The site on the bacterial endoribonuclease YoeB posed a problem of mixed chemistry: nonpolar side chains from two helices and a strand lay among lysines, arginines and acidic residues. A binder had to cover the nonpolar surface while leaving the charges paired or in water.

Target sequence: MGFRLVFSKQALKDARKLEQASLDRKAKKLLKILSENPFQNPPPYETLVGDLTGKYSRRINIHHRLVYKVLEEESTVIVFRMWTHYE

Starting minibinder, 72 residues: SRRSREAASRLFYRALIALSRINDEALRAELTLKVAPLFGIEDGAELRREVRRLMNAYPAFRAAMEEVYREQ

The two are predicted to dock like this:
Amino acid sequence: MGFRLVFSKQALKDARKLEQASLDRKAKKLLKILSENPFQNPPPYETLVGDLTGKYSRRINIHHRLVYKVLEEESTVIVFRMWTHYE
Amino acid sequence: SRRSREAASRLFYRALIALSRINDEALRAELTLKVAPLFGIEDGAELRREVRRLMNAYPAFRAAMEEVYREQ
Repeated sequence: MGFRLVFSKQALKDARKLEQASLDRKAKKLLKILSENPFQNPPPYETLVGDLTGKYSRRINIHHRLVYKVLEEESTVIVFRMWTHYE
Repeated sequence: SRRSREAASRLFYRALIALSRINDEALRAELTLKVAPLFGIEDGAELRREVRRLMNAYPAFRAAMEEVYREQ
């Protein structure tokens, strides 16, 4: 039971940036949440709007977010980014 | 231990980086489905064994992993 994780090519590339910034373990904790219950709260997540409608984000730190989409019927979370600067 | 968890985390992300270097999109997707669940392994030695198993089964993954390690 749970959700399988799928990573976009860009999300896979973001892994280097997370490692270089020593944020790899913080991001890994979020991946565990996504695999068990992507709607778990706390910690909070944001429902994105506009061009990103249908996607969610969770903070890795004050500057960076993990951006993902949930395909509930397929028990799948698609991770689009693991290094998005929050504006 | 803390050191083992740190080693596992580093190895997992290096495996993700290696996947990004596989140009065959279908193969990359298949390998991602096999690598992604390994985030749950917090023991460095255990994760290393699982990653080696995939490297032995998938020559393209082994080549990509070797590239990632050479860059260090």

All structures and effects on binding described here were computed rather than measured. Each variant was compared with the reference, the best design up to that point, and its swaps were carried forward only if it ranked higher.

After the swap of leucine 16 to phenylalanine, the predicted interface was far less stable. In the binder's first helix, Leu16 had rested against target Phe7, Leu12 and Ala15, whereas the variant could not be placed reliably. The ring preserved nonpolar character, so its size or shape was the likely difficulty.

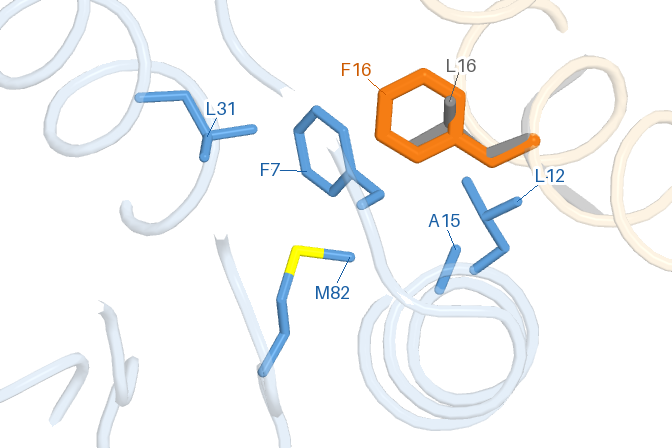
Leucine 16 to phenylalanine, with the old side chain in gray, the new one in orange and target residues, including Phe7, Leu12 and Ala15, in blue. Each close-up shows one of several predicted models, with close polar atoms joined by dashes; some don't hold up in repeat predictions, and the text doesn't count them.

With leucine 33 to glutamine and glycine 40 to serine both present, the binder's hold was predicted to tighten. In the second helix, Leu33 had lain against target Arg4, which Gln33 only grazed, and position 40 made no lasting contact in either form. Glutamine may have suited a charged neighbor better, and serine may have steadied the helix, but their effects were not separated. Both swaps entered the reference.

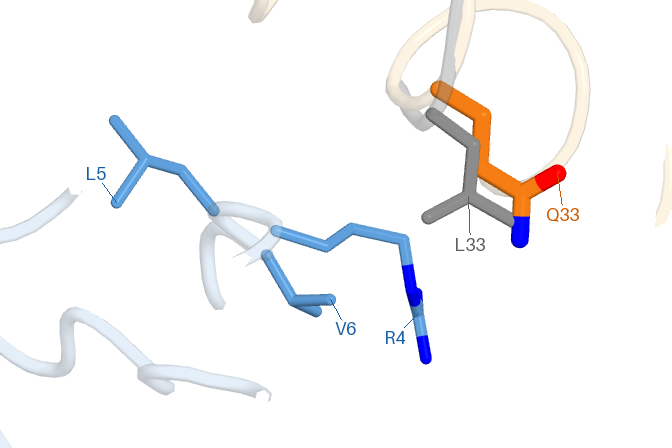
Leucine 33 to glutamine, beside target Arg4, Leu5 and Val6.

The computed effect of phenylalanine 39 to serine was to weaken the interaction. Near the end of the second helix, the ring had covered target Leu5, Leu31, Lys32 and Ser35; serine kept only the backbone hydrogen bond to target Lys28. Contacts elsewhere were both gained and lost, but removing nonpolar cover from this patch probably explained the decline.

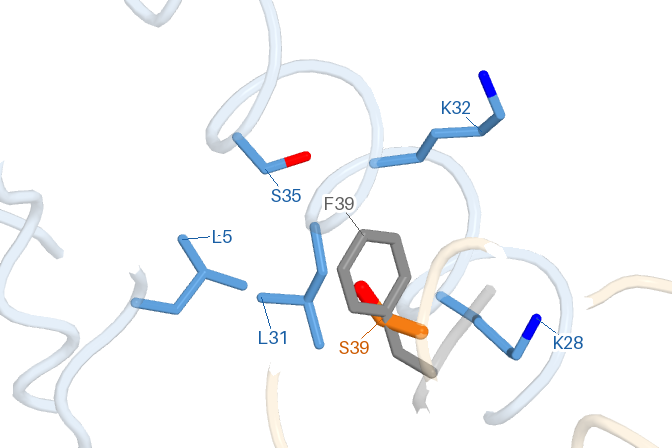
Phenylalanine 39 to serine, with target Leu5, Lys28, Leu31, Lys32 and Ser35.

Carrying leucine 16 to isoleucine, the binder was expected to bind far worse than the reference. Leucine had touched target Leu12 and Ala15, while its isomer yielded no dependable binding arrangement. Because the two differ in branching and not in size, the result suggested a strict requirement for shape.

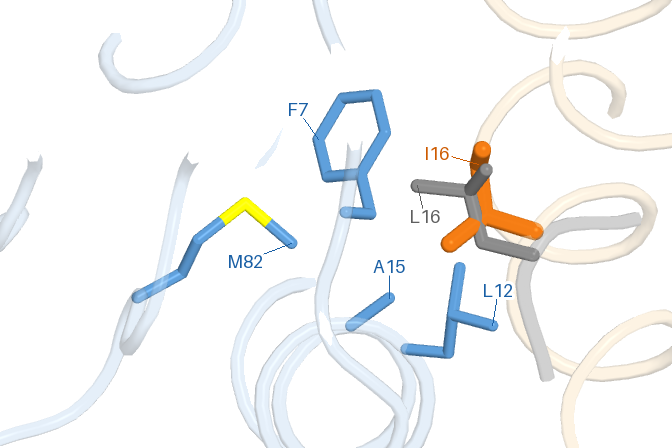
Leucine 16 to isoleucine, near target Phe7, Leu12, Ala15 and Met82.

Modeling suggested that, upon the swap of tyrosine 13 to histidine, the binder lost affinity. From the first helix, Tyr13 had contacted target Ala15, Leu18, Asp24 and Lys28 and formed hydrogen bonds to the backbone of the last two. Histidine gave up those bonds and the Lys28 contact. Its polar ring may have paid the cost of leaving water without finding partners in return.

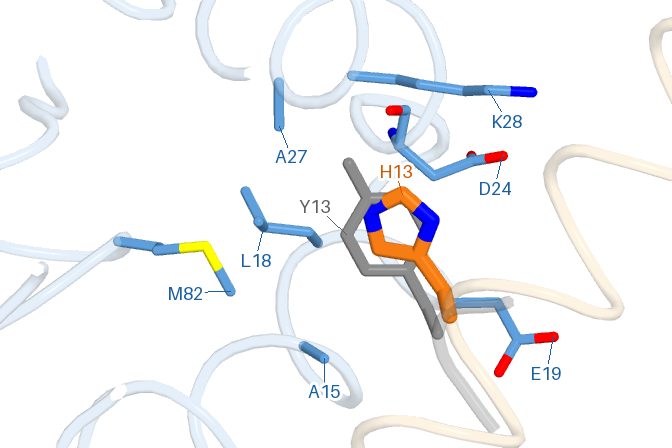
Tyrosine 13 to histidine, among target residues including Ala15, Leu18, Asp24 and Lys28.

The variant with tyrosine 13 to isoleucine, assessed against the target, showed a gain in predicted affinity and became the reference. Ile13 also lacked tyrosine's hydrogen bonds, and it touched only target Ala15 and Asp24. Elsewhere, binder Glu6 gained a salt bridge to target Arg25, and binder Leu16 reached target Phe7. A compact nonpolar residue, needing no hydrogen-bond partner, perhaps let the helix settle more favorably.

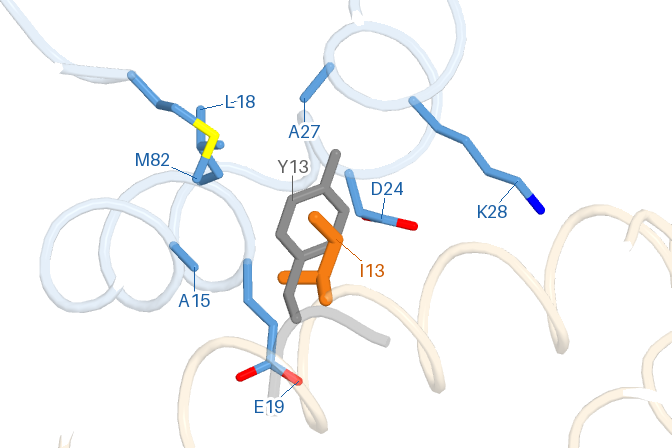
Tyrosine 13 to isoleucine, with target residues including Ala15, Asp24 and Lys28.

The modeled interface after glutamate 6 to aspartate was about as stable as before, and the swap was not retained. Early in the first helix, the shorter acid no longer lay along target Arg25 but kept the salt bridge. Chain length therefore seemed to matter little here.

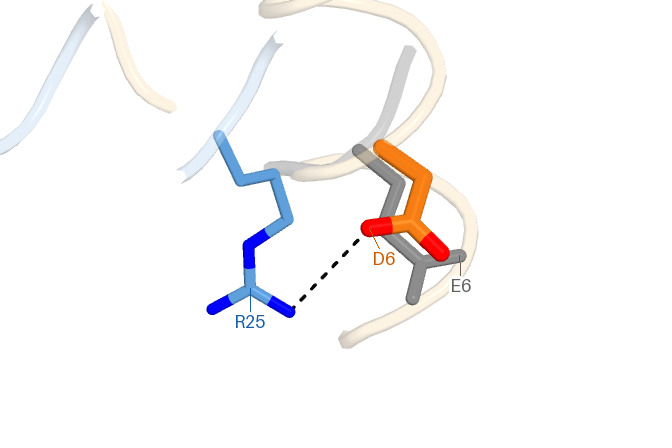
Glutamate 6 to aspartate, beside target Arg25.

With proline 37 to lysine in place, the binder's hold was predicted to loosen greatly. Neither residue at this second-helix position touched the target consistently, so the contacts did not explain the loss. Proline restricts the backbone and may have shaped the helix in a way its neighbors depended on.

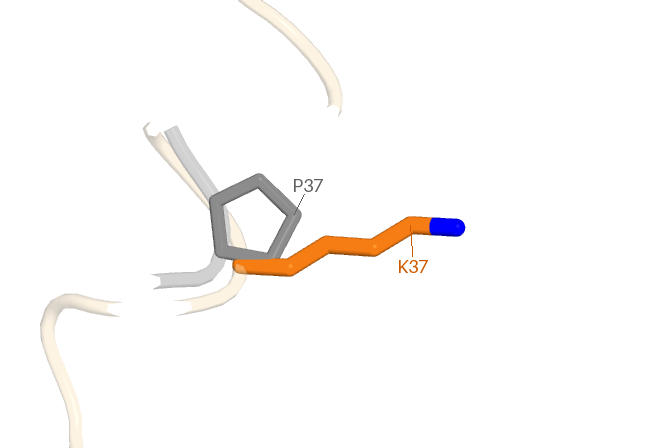
Proline 37 to lysine, with no target residue near enough to be drawn.

Swapping leucine 19 to serine sharply weakened the computed interaction. Leu19, in the first helix, had leaned on target Leu12, and without it the binder's position became uncertain. A small hydroxyl side chain presumably could not replace that nonpolar contact, although an effect on the binder's own fold was also possible.

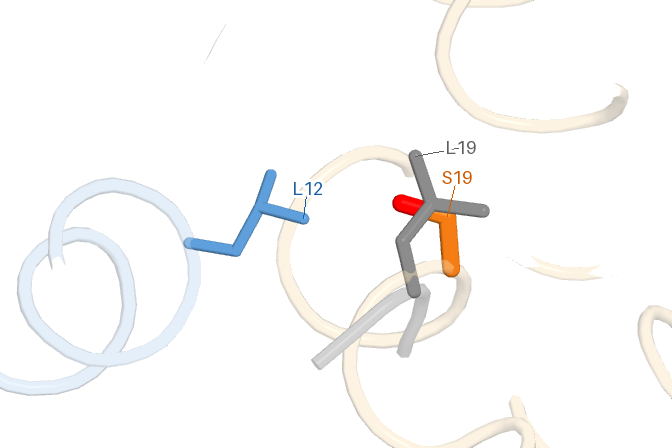
Leucine 19 to serine, next to target Leu12.

Carrying serine 20 to threonine and arginine 28 to serine, the binder was expected to bind worse than the reference. Thr20, in the first helix, kept serine's contacts with target Leu12 and Lys13. In the second helix, Arg28 had lain against target Lys9 and Leu12, whereas Ser28 engaged neither. Relief of the like-charge pairing and a new salt bridge from binder Glu25 to target Lys9 did not prevent the decline. Arginine's long chain may have been useful cover, though neither swap was tested alone.

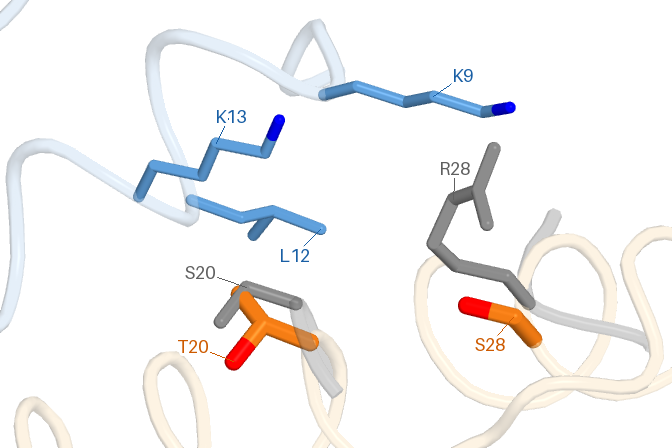
Serine 20 to threonine and arginine 28 to serine, with target Lys9, Leu12 and Lys13.

Modeling indicated that, with phenylalanine 39 to tryptophan and isoleucine 41 to asparagine, the binder lost a great deal of affinity. Trp39 stayed against target Lys32 and Ser35 but exchanged packing on Leu5 for packing on Lys28. In the following loop, Asn41 preserved the backbone hydrogen bond to target Lys28, while binder Glu6 lost its salt bridge to target Arg25. Excess bulk at 39, lost nonpolar character at 41, or both could have been responsible.

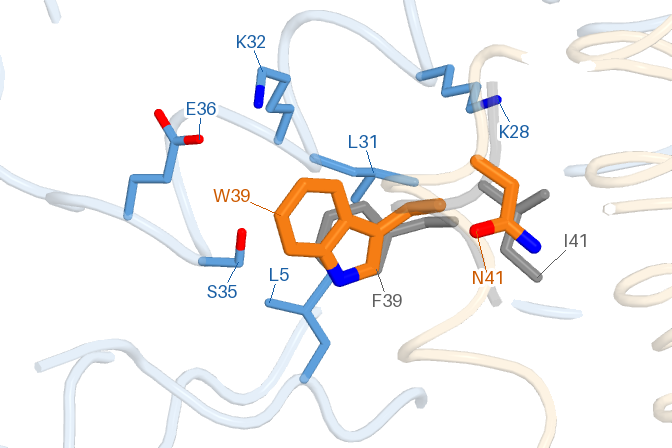
Phenylalanine 39 to tryptophan and isoleucine 41 to asparagine, near target residues including Leu5, Lys28, Lys32 and Ser35.

The variant with leucine 16 to tyrosine showed a large loss in predicted affinity. Leucine had fitted against target Phe7 and Leu12, but tyrosine gave no trustworthy model of the complex. As with phenylalanine, the ring was probably a poor match for the available space.

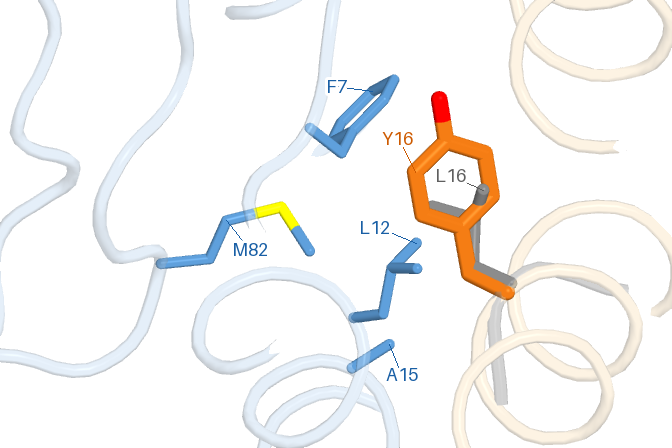
Leucine 16 to tyrosine, laid onto the earlier design's pose, with target Phe7, Leu12, Ala15 and Met82.

After phenylalanine 39 to valine, the predicted interface was far more stable, and this variant became the reference. Valine gave up target Leu5 and Ser35 and met Leu31, while keeping the contact with Lys32 and the backbone hydrogen bond to Lys28. Binder Ser9, Gln33 and Glu42 gained contacts with target Lys28, Arg4 and Lys32, respectively, although binder Glu6 lost its salt bridge. A smaller residue that remained nonpolar plausibly allowed the surrounding surfaces to close together.

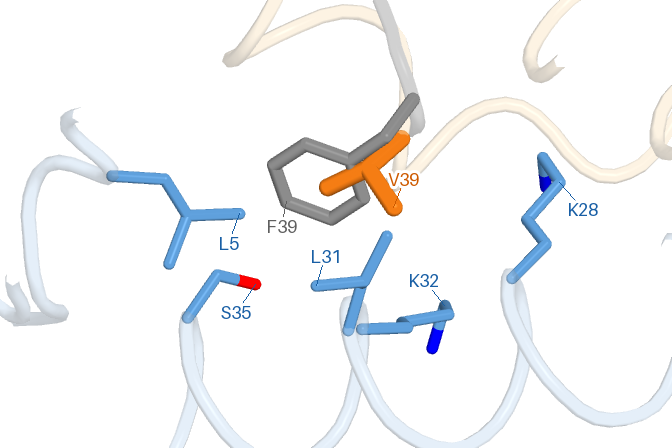
Phenylalanine 39 to valine, with target Leu5, Lys28, Leu31, Lys32 and Ser35.

With isoleucine 13 to tyrosine restoring the starting residue, the binder's hold was predicted to loosen. Beyond target Ala15 and Asp24, the ring reached Leu18, Glu19, Ala27, Lys28, Leu31 and Met82. However, binder Ile17, Arg28 and Glu42 lost their packing against target Glu19, Lys9 and Lys32, respectively. The wider local footprint apparently came at the expense of the fit elsewhere.

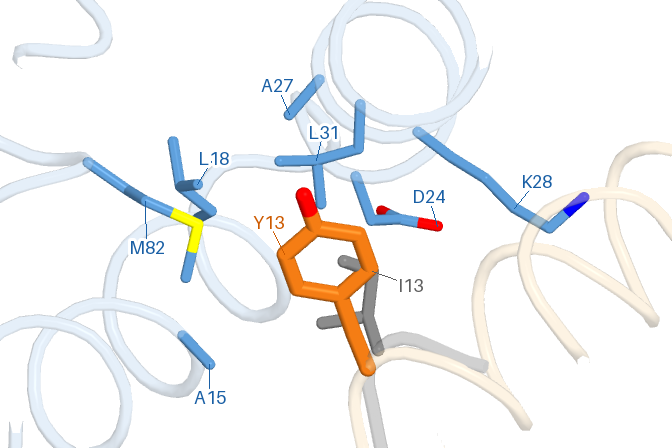
Isoleucine 13 to tyrosine, among target residues including Ala15, Leu18, Asp24 and Met82.

The computed effect of valine 39 to glutamine was a weaker interaction. Glutamine added hydrogen bonds to target Ser35 and the backbone of Lys32 but no longer touched Leu31. Binder Glu42 also lost its packing and salt bridge with target Lys32. As with serine, a polar side chain seemed less suited to this patch, even when it found partners.

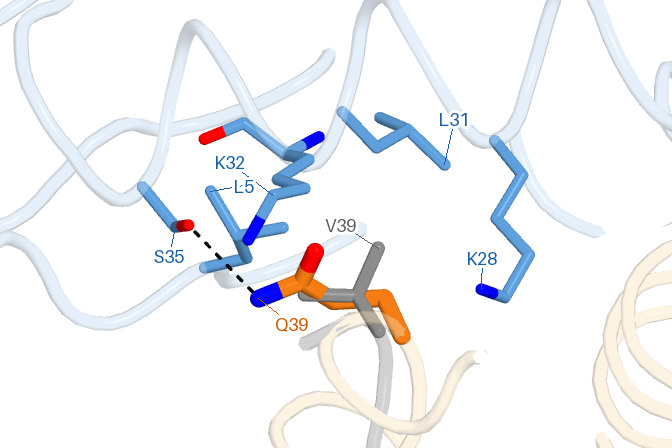
Valine 39 to glutamine, with target Leu5, Lys28, Leu31, Lys32 and Ser35.

Carrying threonine 32 to valine, the binder was expected to bind much like the reference, which stayed unchanged. Thr32, in the second helix, had only brushed target Leu5 and Phe7, and valine added similarly faint contacts with Val6 and Leu12. Binder Asn23 gained a hydrogen bond to target Lys9 without evident benefit. Position 32 was probably too lightly engaged for a methyl in place of a hydroxyl to matter.

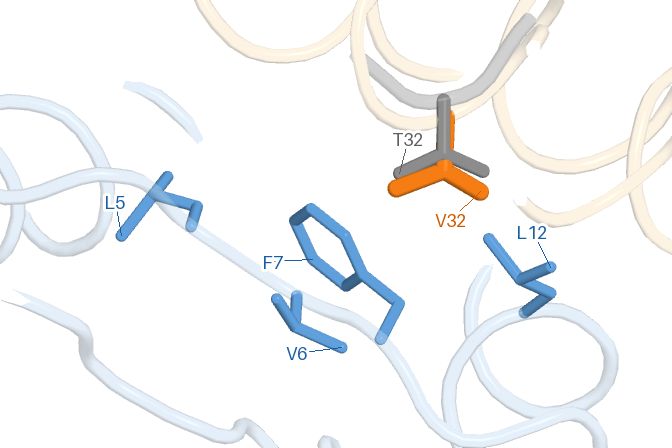
Threonine 32 to valine, beside target Leu5, Val6, Phe7 and Leu12.

The best design overall combined tyrosine 13 to isoleucine, leucine 33 to glutamine, phenylalanine 39 to valine and glycine 40 to serine. It ranked far above the starting design, and its interface was predicted with confidence.

Final sequence: SRRSREAASRLFIRALIALSRINDEALRAELTQKVAPLVSIEDGAELRREVRRLMNAYPAFRAAMEEVYREQ

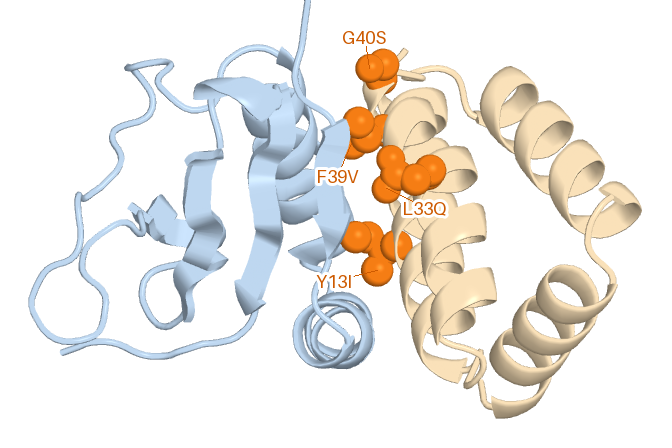
The whole final complex, with the target in pale blue, the binder in pale orange and the side chains that differ from the start as orange spheres.

Taken together, the predictions favored aliphatic side chains of well-matched shape. Binder Leu16 and Leu19 covered the region around target Phe7 and Leu12, Ile13 and Ile17 met target Ala15, and Val39 lay against target Leu31 and Lys32. Around this core, the best model held backbone hydrogen bonds from binder positions 39 and 41 to target Lys28 and a hydrogen bond from binder Gln33 to target Arg4. Salt bridges joined binder Arg14 to target Glu19, binder Glu42 to target Lys28 and Lys32, and binder Glu71 to target Arg16, although their individual value was not tested.

The predictions also favored keeping binder Pro37 and, less certainly, Arg28 and Ile41. They disfavored rings or isoleucine at binder position 16, serine at 19, and aromatic or polar side chains at 13 and 39, where a compact nonpolar fit ranked above a wider footprint or extra hydrogen bonds.